The starting design is a nanobody set against a putative XRE family transcriptional regulator from Streptococcus.

Target sequence: MALDQFVAERIQTLRKDFHLTQEQLAEAAGLDVSSIAKIERGERSNIKVNTLEKIVDAFGLSMSTFFQQHVHDKDENASNDLSFEKFQKTLLRLSPEKRKEYLKLFEAIVNVESMQY

Starting nanobody: EVQLVESGGGLVQPGGSLTLSCAASGFISRPNWEAWYRQAPGKKRELVAGILGGRHTSYDDSVKGRFTISRDNAKNSVYLQMNSLRAEDTAVYYCARVVDLGLRGYVFVWGQGTLVTVSS

Co-folded model of the target and the binder:
Amino acid sequence: MALDQFVAERIQTLRKDFHLTQEQLAEAAGLDVSSIAKIERGERSNIKVNTLEKIVDAFGLSMSTFFQQHVHDKDENASNDLSFEKFQKTLLRLSPEKRKEYLKLFEAIVNVESMQY
Amino acid sequence: EVQLVESGGGLVQPGGSLTLSCAASGFISRPNWEAWYRQAPGKKRELVAGILGGRHTSYDDSVKGRFTISRDNAKNSVYLQMNSLRAEDTAVYYCARVVDLGLRGYVFVWGQGTLVTVSS
């Protein structure tokens, strides 16, 4: 998928997830009222970096998050994702050597405990 | 850690008013999408009202002119003022926020819900 097509589709997905009209997002980003519609229709294939920055900032997201192709069901309870984030931070406080040792152990446990039906 | 706690639900007669509150704790990132959703028995959870970045509001057509979402930055809380309540507004109301996880993307965090019952 071309980058401009990915960006257009990502803007639309986020906009719909946040229940925004194209005009509301354009206003929030400080863009002309038709700008989001033109981007989403593919009428603006060469989106300027500054324009993209304004759009991503309007969503209140980091640029890294905008480019993540990540499947999250918004109706899904996010407690597992937050628990994973907490666990990751706990691991990062360990020494690098101990962290490596624990990750090897966890991987071995997961591989042994696979369920088969 | 990151928690949303709803309050203010209850039993109210048609035409009455309620104010729902959603207090957030453990959030570090700036406000982005904050919203109230509702779910009636046998129905999908649907948007009622949302606010983006503490400024840009969005409402479902069924509640426009009757409901108002607002944010108190000092208390890190979001409110839903519900006026002119109807039996059709009976549902469990959930507050939600988006949490930015960076390279892991973003997620919705949900409260436990507060029941609003509109009946005579």

Residues are numbered sequentially along each chain, not by an antibody scheme. The nanobody's CDR1 and CDR2 loops and nearby framework gather around the target's Phe18, His19 and Leu20. CDR3 lies across target Leu61, Ser62 and Thr65, and reaches the loop and helix running from His72 to Glu85. All structures and outcomes here are computed, so each change in binding is a prediction rather than a measurement.

Each candidate makes one swap in the running best, which is initially the starting nanobody.

## Candidate 1

Swapping Phe108 to Trp in CDR3 is expected to help. The larger ring still rests against target Phe18 and Lys74 and now reaches Asp17, while the backbone hydrogen-bonds to that of target Ala78. Broader coverage probably outweighs the loss of binder Tyr106's hydrogen bond to Asp17. This becomes the running best.

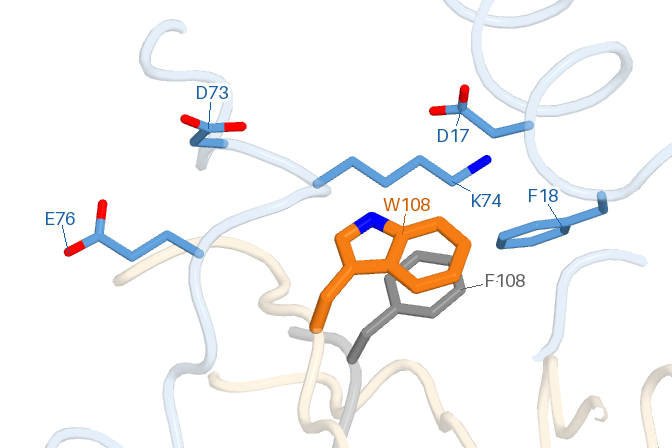
Phe108 to Trp near target Asp17, Phe18 and Lys74, with the old side chain gray, the new one orange and target residues blue. The close-ups each come from a single predicted structure, whose polar contacts are dashed; a bond that most other predictions lack is treated as absent in the text.

## Candidate 2

Gly102 to Asn, also in CDR3, is expected to hurt and is dropped. Asn keeps the backbone hydrogen bond to target Thr65 and adds a bond to Ser62. Elsewhere, binder Tyr37 loses its bond to target His19, so the local gain may carry a distant cost.

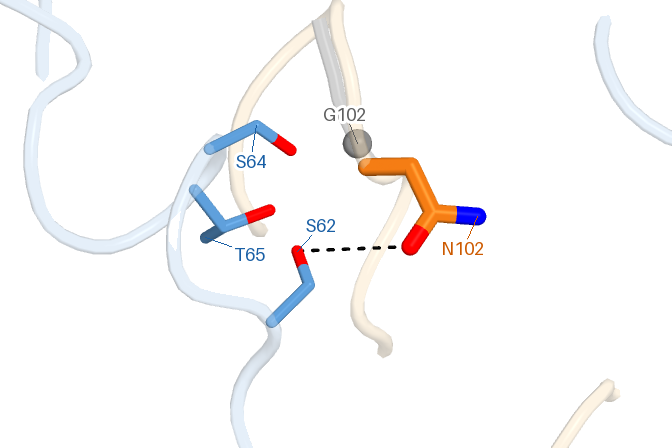
Gly102 to Asn beside target Ser62, Ser64 and Thr65.

## Candidate 3

With Leu103 to Phe in CDR3, predicted binding is about unchanged. The backbone still bonds to target Gln68, and the ring adds contact with Gln88, apparently to little benefit. Leu stays.

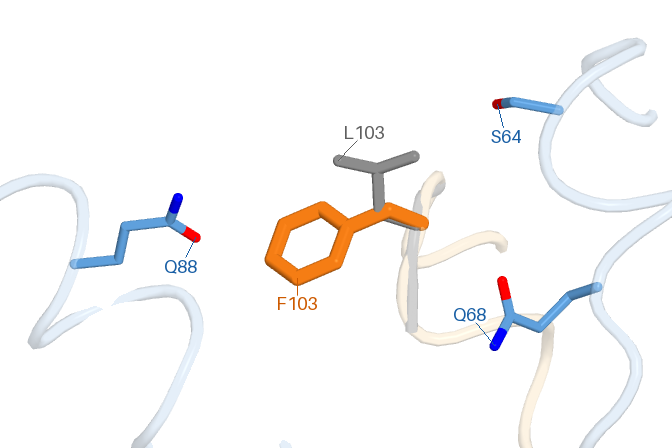
Leu103 to Phe near target Ser64, Gln68 and Gln88.

## Candidate 4

Changing CDR3's Leu101 to Arg is expected to hurt. Leu leans on target Glu85, and although Arg could in principle pair with that acid, it finds no stable partner. The nanobody shifts, and its Val2 and Phe27 lose touch with target Leu82. Leu is retained.

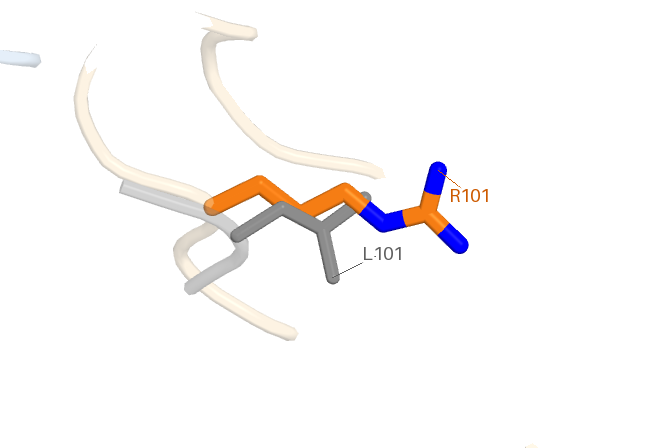
Leu101 to Arg, with the old binder laid onto the new pose and no target residue close enough to draw.

## Candidate 5

Asp100 to Asn in CDR3 is expected to hurt badly. Asp sits against target Leu61 and Thr65, hydrogen-bonding to the Ser62 backbone and the Ser62 and Thr65 hydroxyls. Asn has a similar shape but trades a charged acceptor for a neutral amide, which may suit these donors poorly. The variant cannot be placed reliably and is discarded.

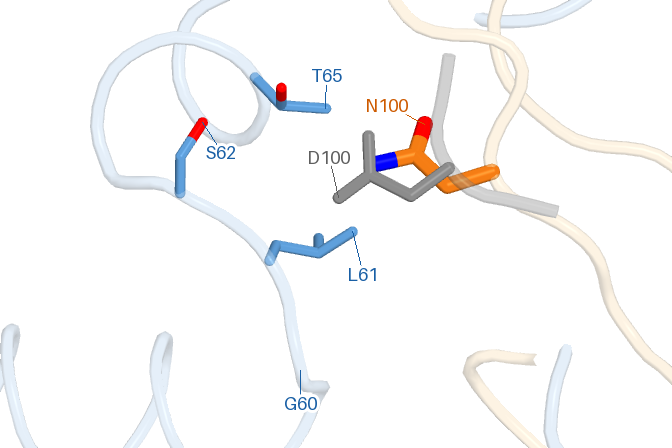
Asp100 to Asn with target Leu61, Ser62 and Thr65.

## Candidate 6

In CDR2, His56 to Val is expected to help. His lies against target Leu20 and Gln24, which Val only grazes. The smaller residue may let its neighbors settle: binder Thr57 gains a backbone hydrogen bond to target Gln24, and binder Ser58 bonds to the backbone of target His19. Val56 joins Trp108 in the running best.

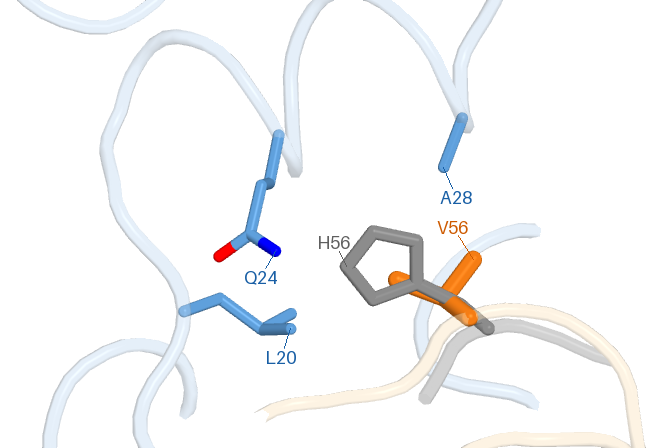
His56 to Val near target Leu20, Gln24 and Ala28.

## Candidate 7

Trimming CDR1's Trp33 to Phe is expected to hurt. Trp spans target Phe18 and His19, whereas Phe reaches only Phe18. Binder Tyr37 and Trp108 also lose packing on this patch, suggesting a looser fit around the smaller ring. Trp stays.

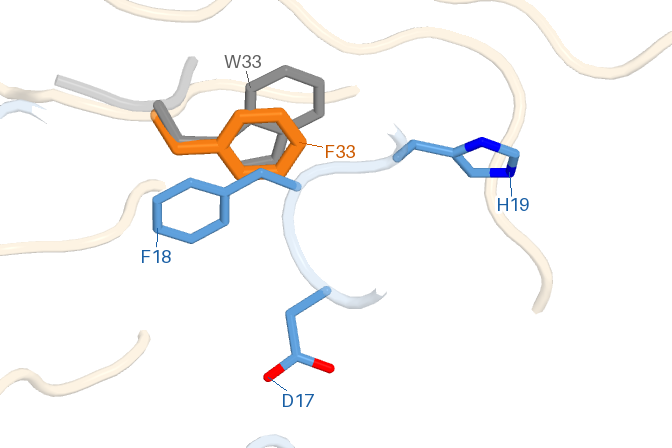
Trp33 to Phe beside target Asp17, Phe18 and His19.

## Candidate 8

Enlarging Tyr106 to Trp in CDR3 is expected to hurt. Trp preserves Tyr's contacts with target Leu14, Leu61 and Thr65 and adds Arg10, so the contacts alone do not explain the result. The site may prefer Tyr's shape, and the swap is set aside.

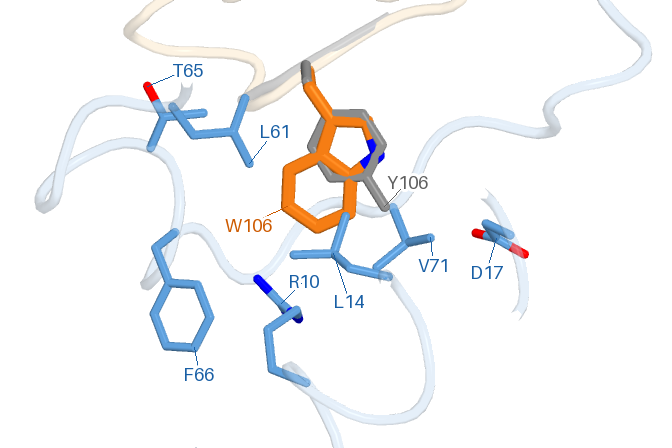
Tyr106 to Trp among target Arg10, Leu14, Leu61 and Thr65.

## Candidate 9

Val107 to Leu, next along CDR3, is expected to hurt. Leu extends Val's contacts with target His72 and Ala78 to include Asp81 and Leu82, but binder Arg104 loses its backbone hydrogen bond to His72. The extra bulk may nudge the loop out of place, and Val is kept.

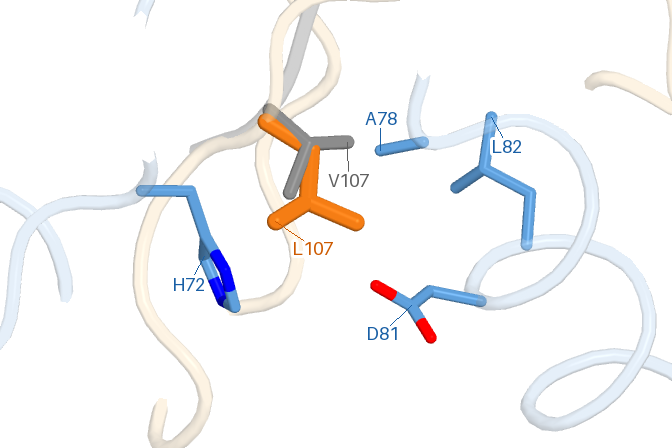
Val107 to Leu near target His72, Ala78, Asp81 and Leu82.

## Candidate 10

The CDR3 swap Arg104 to Val is expected to hurt. Val still touches target Phe84 but gives up Arg's salt bridge to Glu85 and backbone hydrogen bond to His72. A long, positive side chain seems better matched to this acidic stretch, and Arg remains.

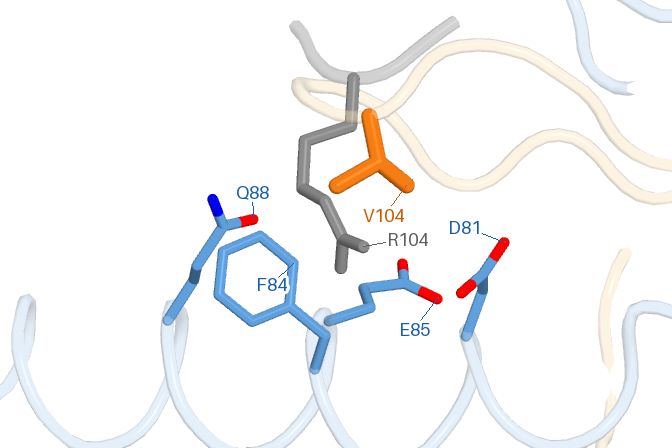
Arg104 to Val beside target Asp81, Phe84 and Glu85.

## Candidate 11

Turning Asp100 to Ile is expected to hurt severely. Ile retains contact with target Leu61 and Thr65, but a hydrocarbon cannot make Asp's hydrogen bonds. Binder Gly102 and Arg104 lose polar links too. Together with the Asn result, this suggests that the carboxylate anchors the loop. Asp stays.

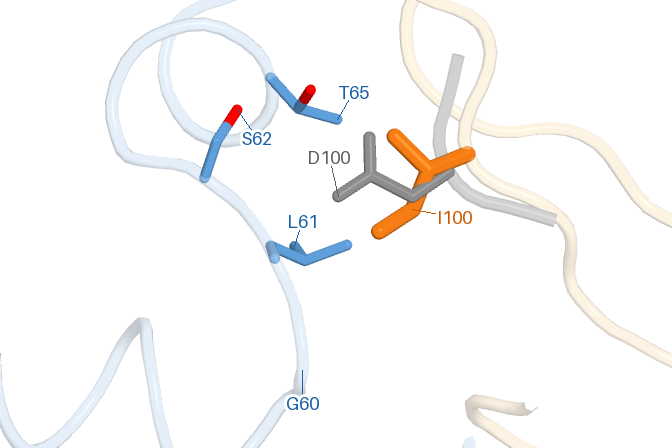
Asp100 to Ile with target Leu61, Ser62 and Thr65.

## Candidate 12

In CDR2, Leu52 to Glu is expected to hurt a great deal and is rejected. Leu nestles against target Phe18 and Phe59, where burying a negative charge would probably be costly. The variant's placement is too uncertain to say what Glu touches.

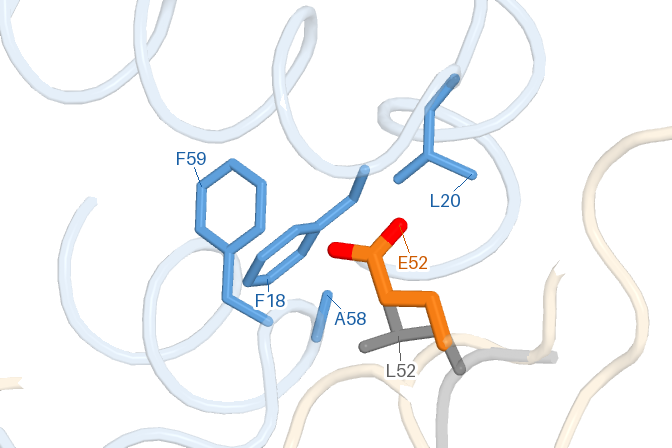
Leu52 to Glu laid onto the earlier design's pose, near target Phe18, Leu20, Ala58 and Phe59.

## Candidate 13

Gly105 to Ser is expected to hurt. This CDR3 glycine only brushes target Thr65 and Gln68. Ser presses closer to Gln68, but the backbones of binder Gly102 and Arg104 lose their bonds to target Thr65 and His72. The loop's shape may depend on glycine, which is retained.

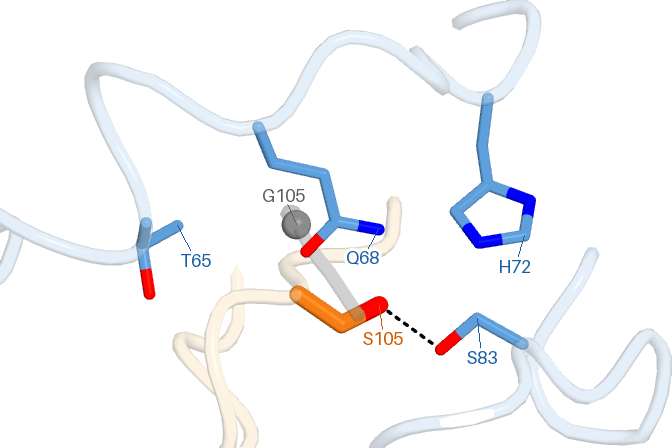
Gly105 to Ser near target Thr65, Gln68 and His72.

## Candidate 14

Changing Gly102 to Lys is expected to make little difference. The backbone bond to target Thr65 survives, and the new side chain finds no partner. Since Lys is tolerated, size alone is unlikely to explain the Asn result here. The running best keeps Gly.

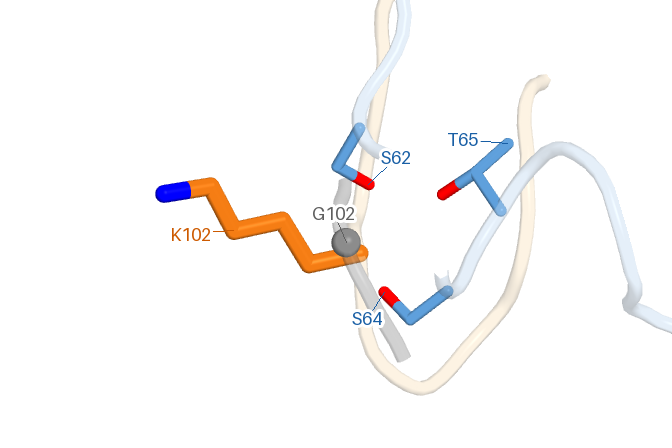
Gly102 to Lys beside target Ser62, Ser64 and Thr65.

## Candidate 15

Asn32 to Gly in CDR1 is expected to help. Asn touches target Gly60 and hydrogen-bonds to its backbone, while Gly merely skims Phe59 and Gly60. Binder Leu52 and Val56 gain contact with target Ala58 and Ala28, respectively, so removing the side chain may let CDR2 seat more snugly. The swap is carried forward.

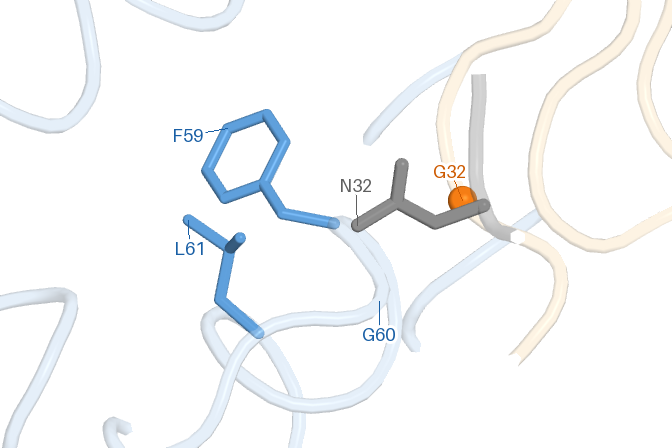
Asn32 to Gly near target Phe59, Gly60 and Leu61.

## Candidate 16

Tried again with Gly32 next door, Trp33 to Phe is expected to hurt. This time Trp touches only target Phe18, while Phe also reaches His19, so direct contact with His19 cannot explain both results. In both, binder Tyr37 loses its packing against His19, a possible shared cause. Trp remains.

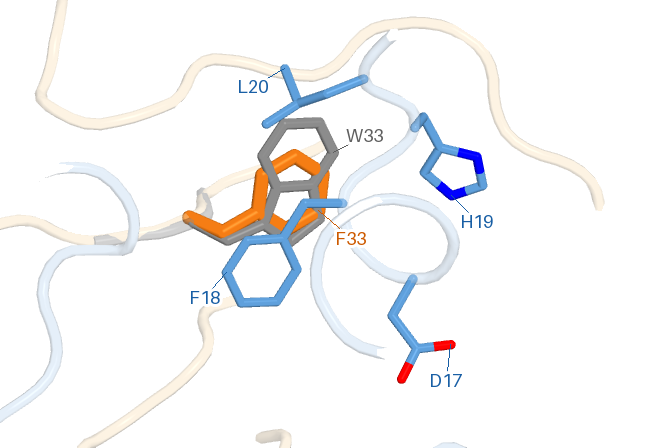
Trp33 to Phe with target Phe18, His19 and Leu20.

## Candidate 17

Shrinking Tyr106 to Asn is expected to hurt greatly. Asn stays against target Leu61 and Thr65 and hydrogen-bonds to Arg10, but no longer reaches Leu14. That bond seems a poor substitute for a ring covering nonpolar surface, and Tyr is kept.

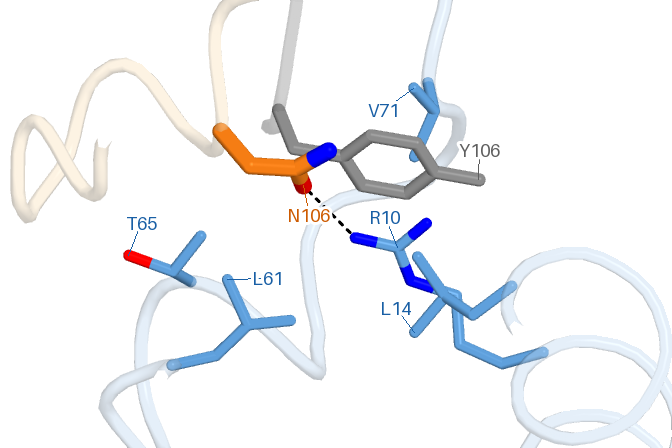
Tyr106 to Asn among target Arg10, Leu14, Leu61 and Thr65.

## Candidate 18

Swapping Trp33 to Gln is expected to hurt sharply. Gln still touches target Phe18 and adds a hydrogen bond to its backbone, but binder Leu52 loses contact with Phe18. With Phe costly and Gln much more so, the position appears to favor a broad aromatic face. The swap is dropped.

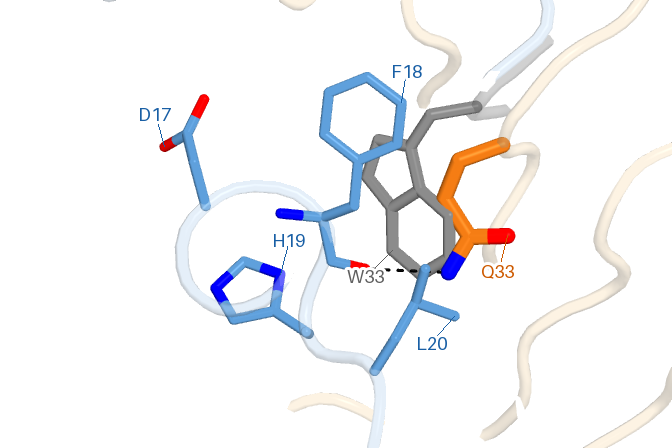
Trp33 to Gln beside target Phe18, His19 and Leu20.

## The overall best and its lessons

The overall best is candidate 15, which carries Asn32 to Gly, His56 to Val and Phe108 to Trp. It is predicted to bind far better than the start, with a confidently modelled interface.

Final nanobody: EVQLVESGGGLVQPGGSLTLSCAASGFISRPGWEAWYRQAPGKKRELVAGILGGRVTSYDDSVKGRFTISRDNAKNSVYLQMNSLRAEDTAVYYCARVVDLGLRGYVWVWGQGTLVTVSS

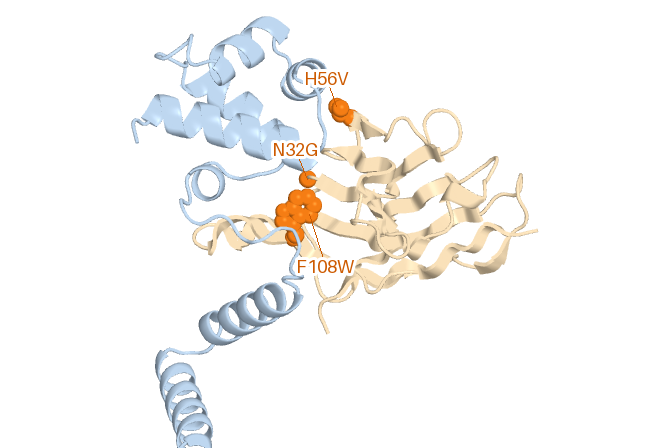
The whole final complex, with the target pale blue, the binder pale orange and side chains that differ from the start as orange spheres.

The predictions favor a polar anchor flanked by well-fitted nonpolar side chains. Binder Asp100 supplies the anchor at target Ser62 and Thr65. Around target Phe18, they favor large aromatics at binder positions 33 and 108 and a hydrophobic Leu at 52. Binder Tyr106 suits target Leu14 and Leu61, and binder Arg104 offers a positive charge near target Asp81 and Glu85. Elsewhere on the binder, Leu is preferred at 101, and small residues fare better at several sites: Gly at 32 and 105, and Val at 56 and 107.

The changes predicted to cost most are removing the binder's carboxylate at 100, putting an acid at 52, and trading the rings at 33 or 106 for polar amides. Added bulk is also best avoided where it disturbs CDR3's backbone hydrogen bonds, even if it touches more of the target.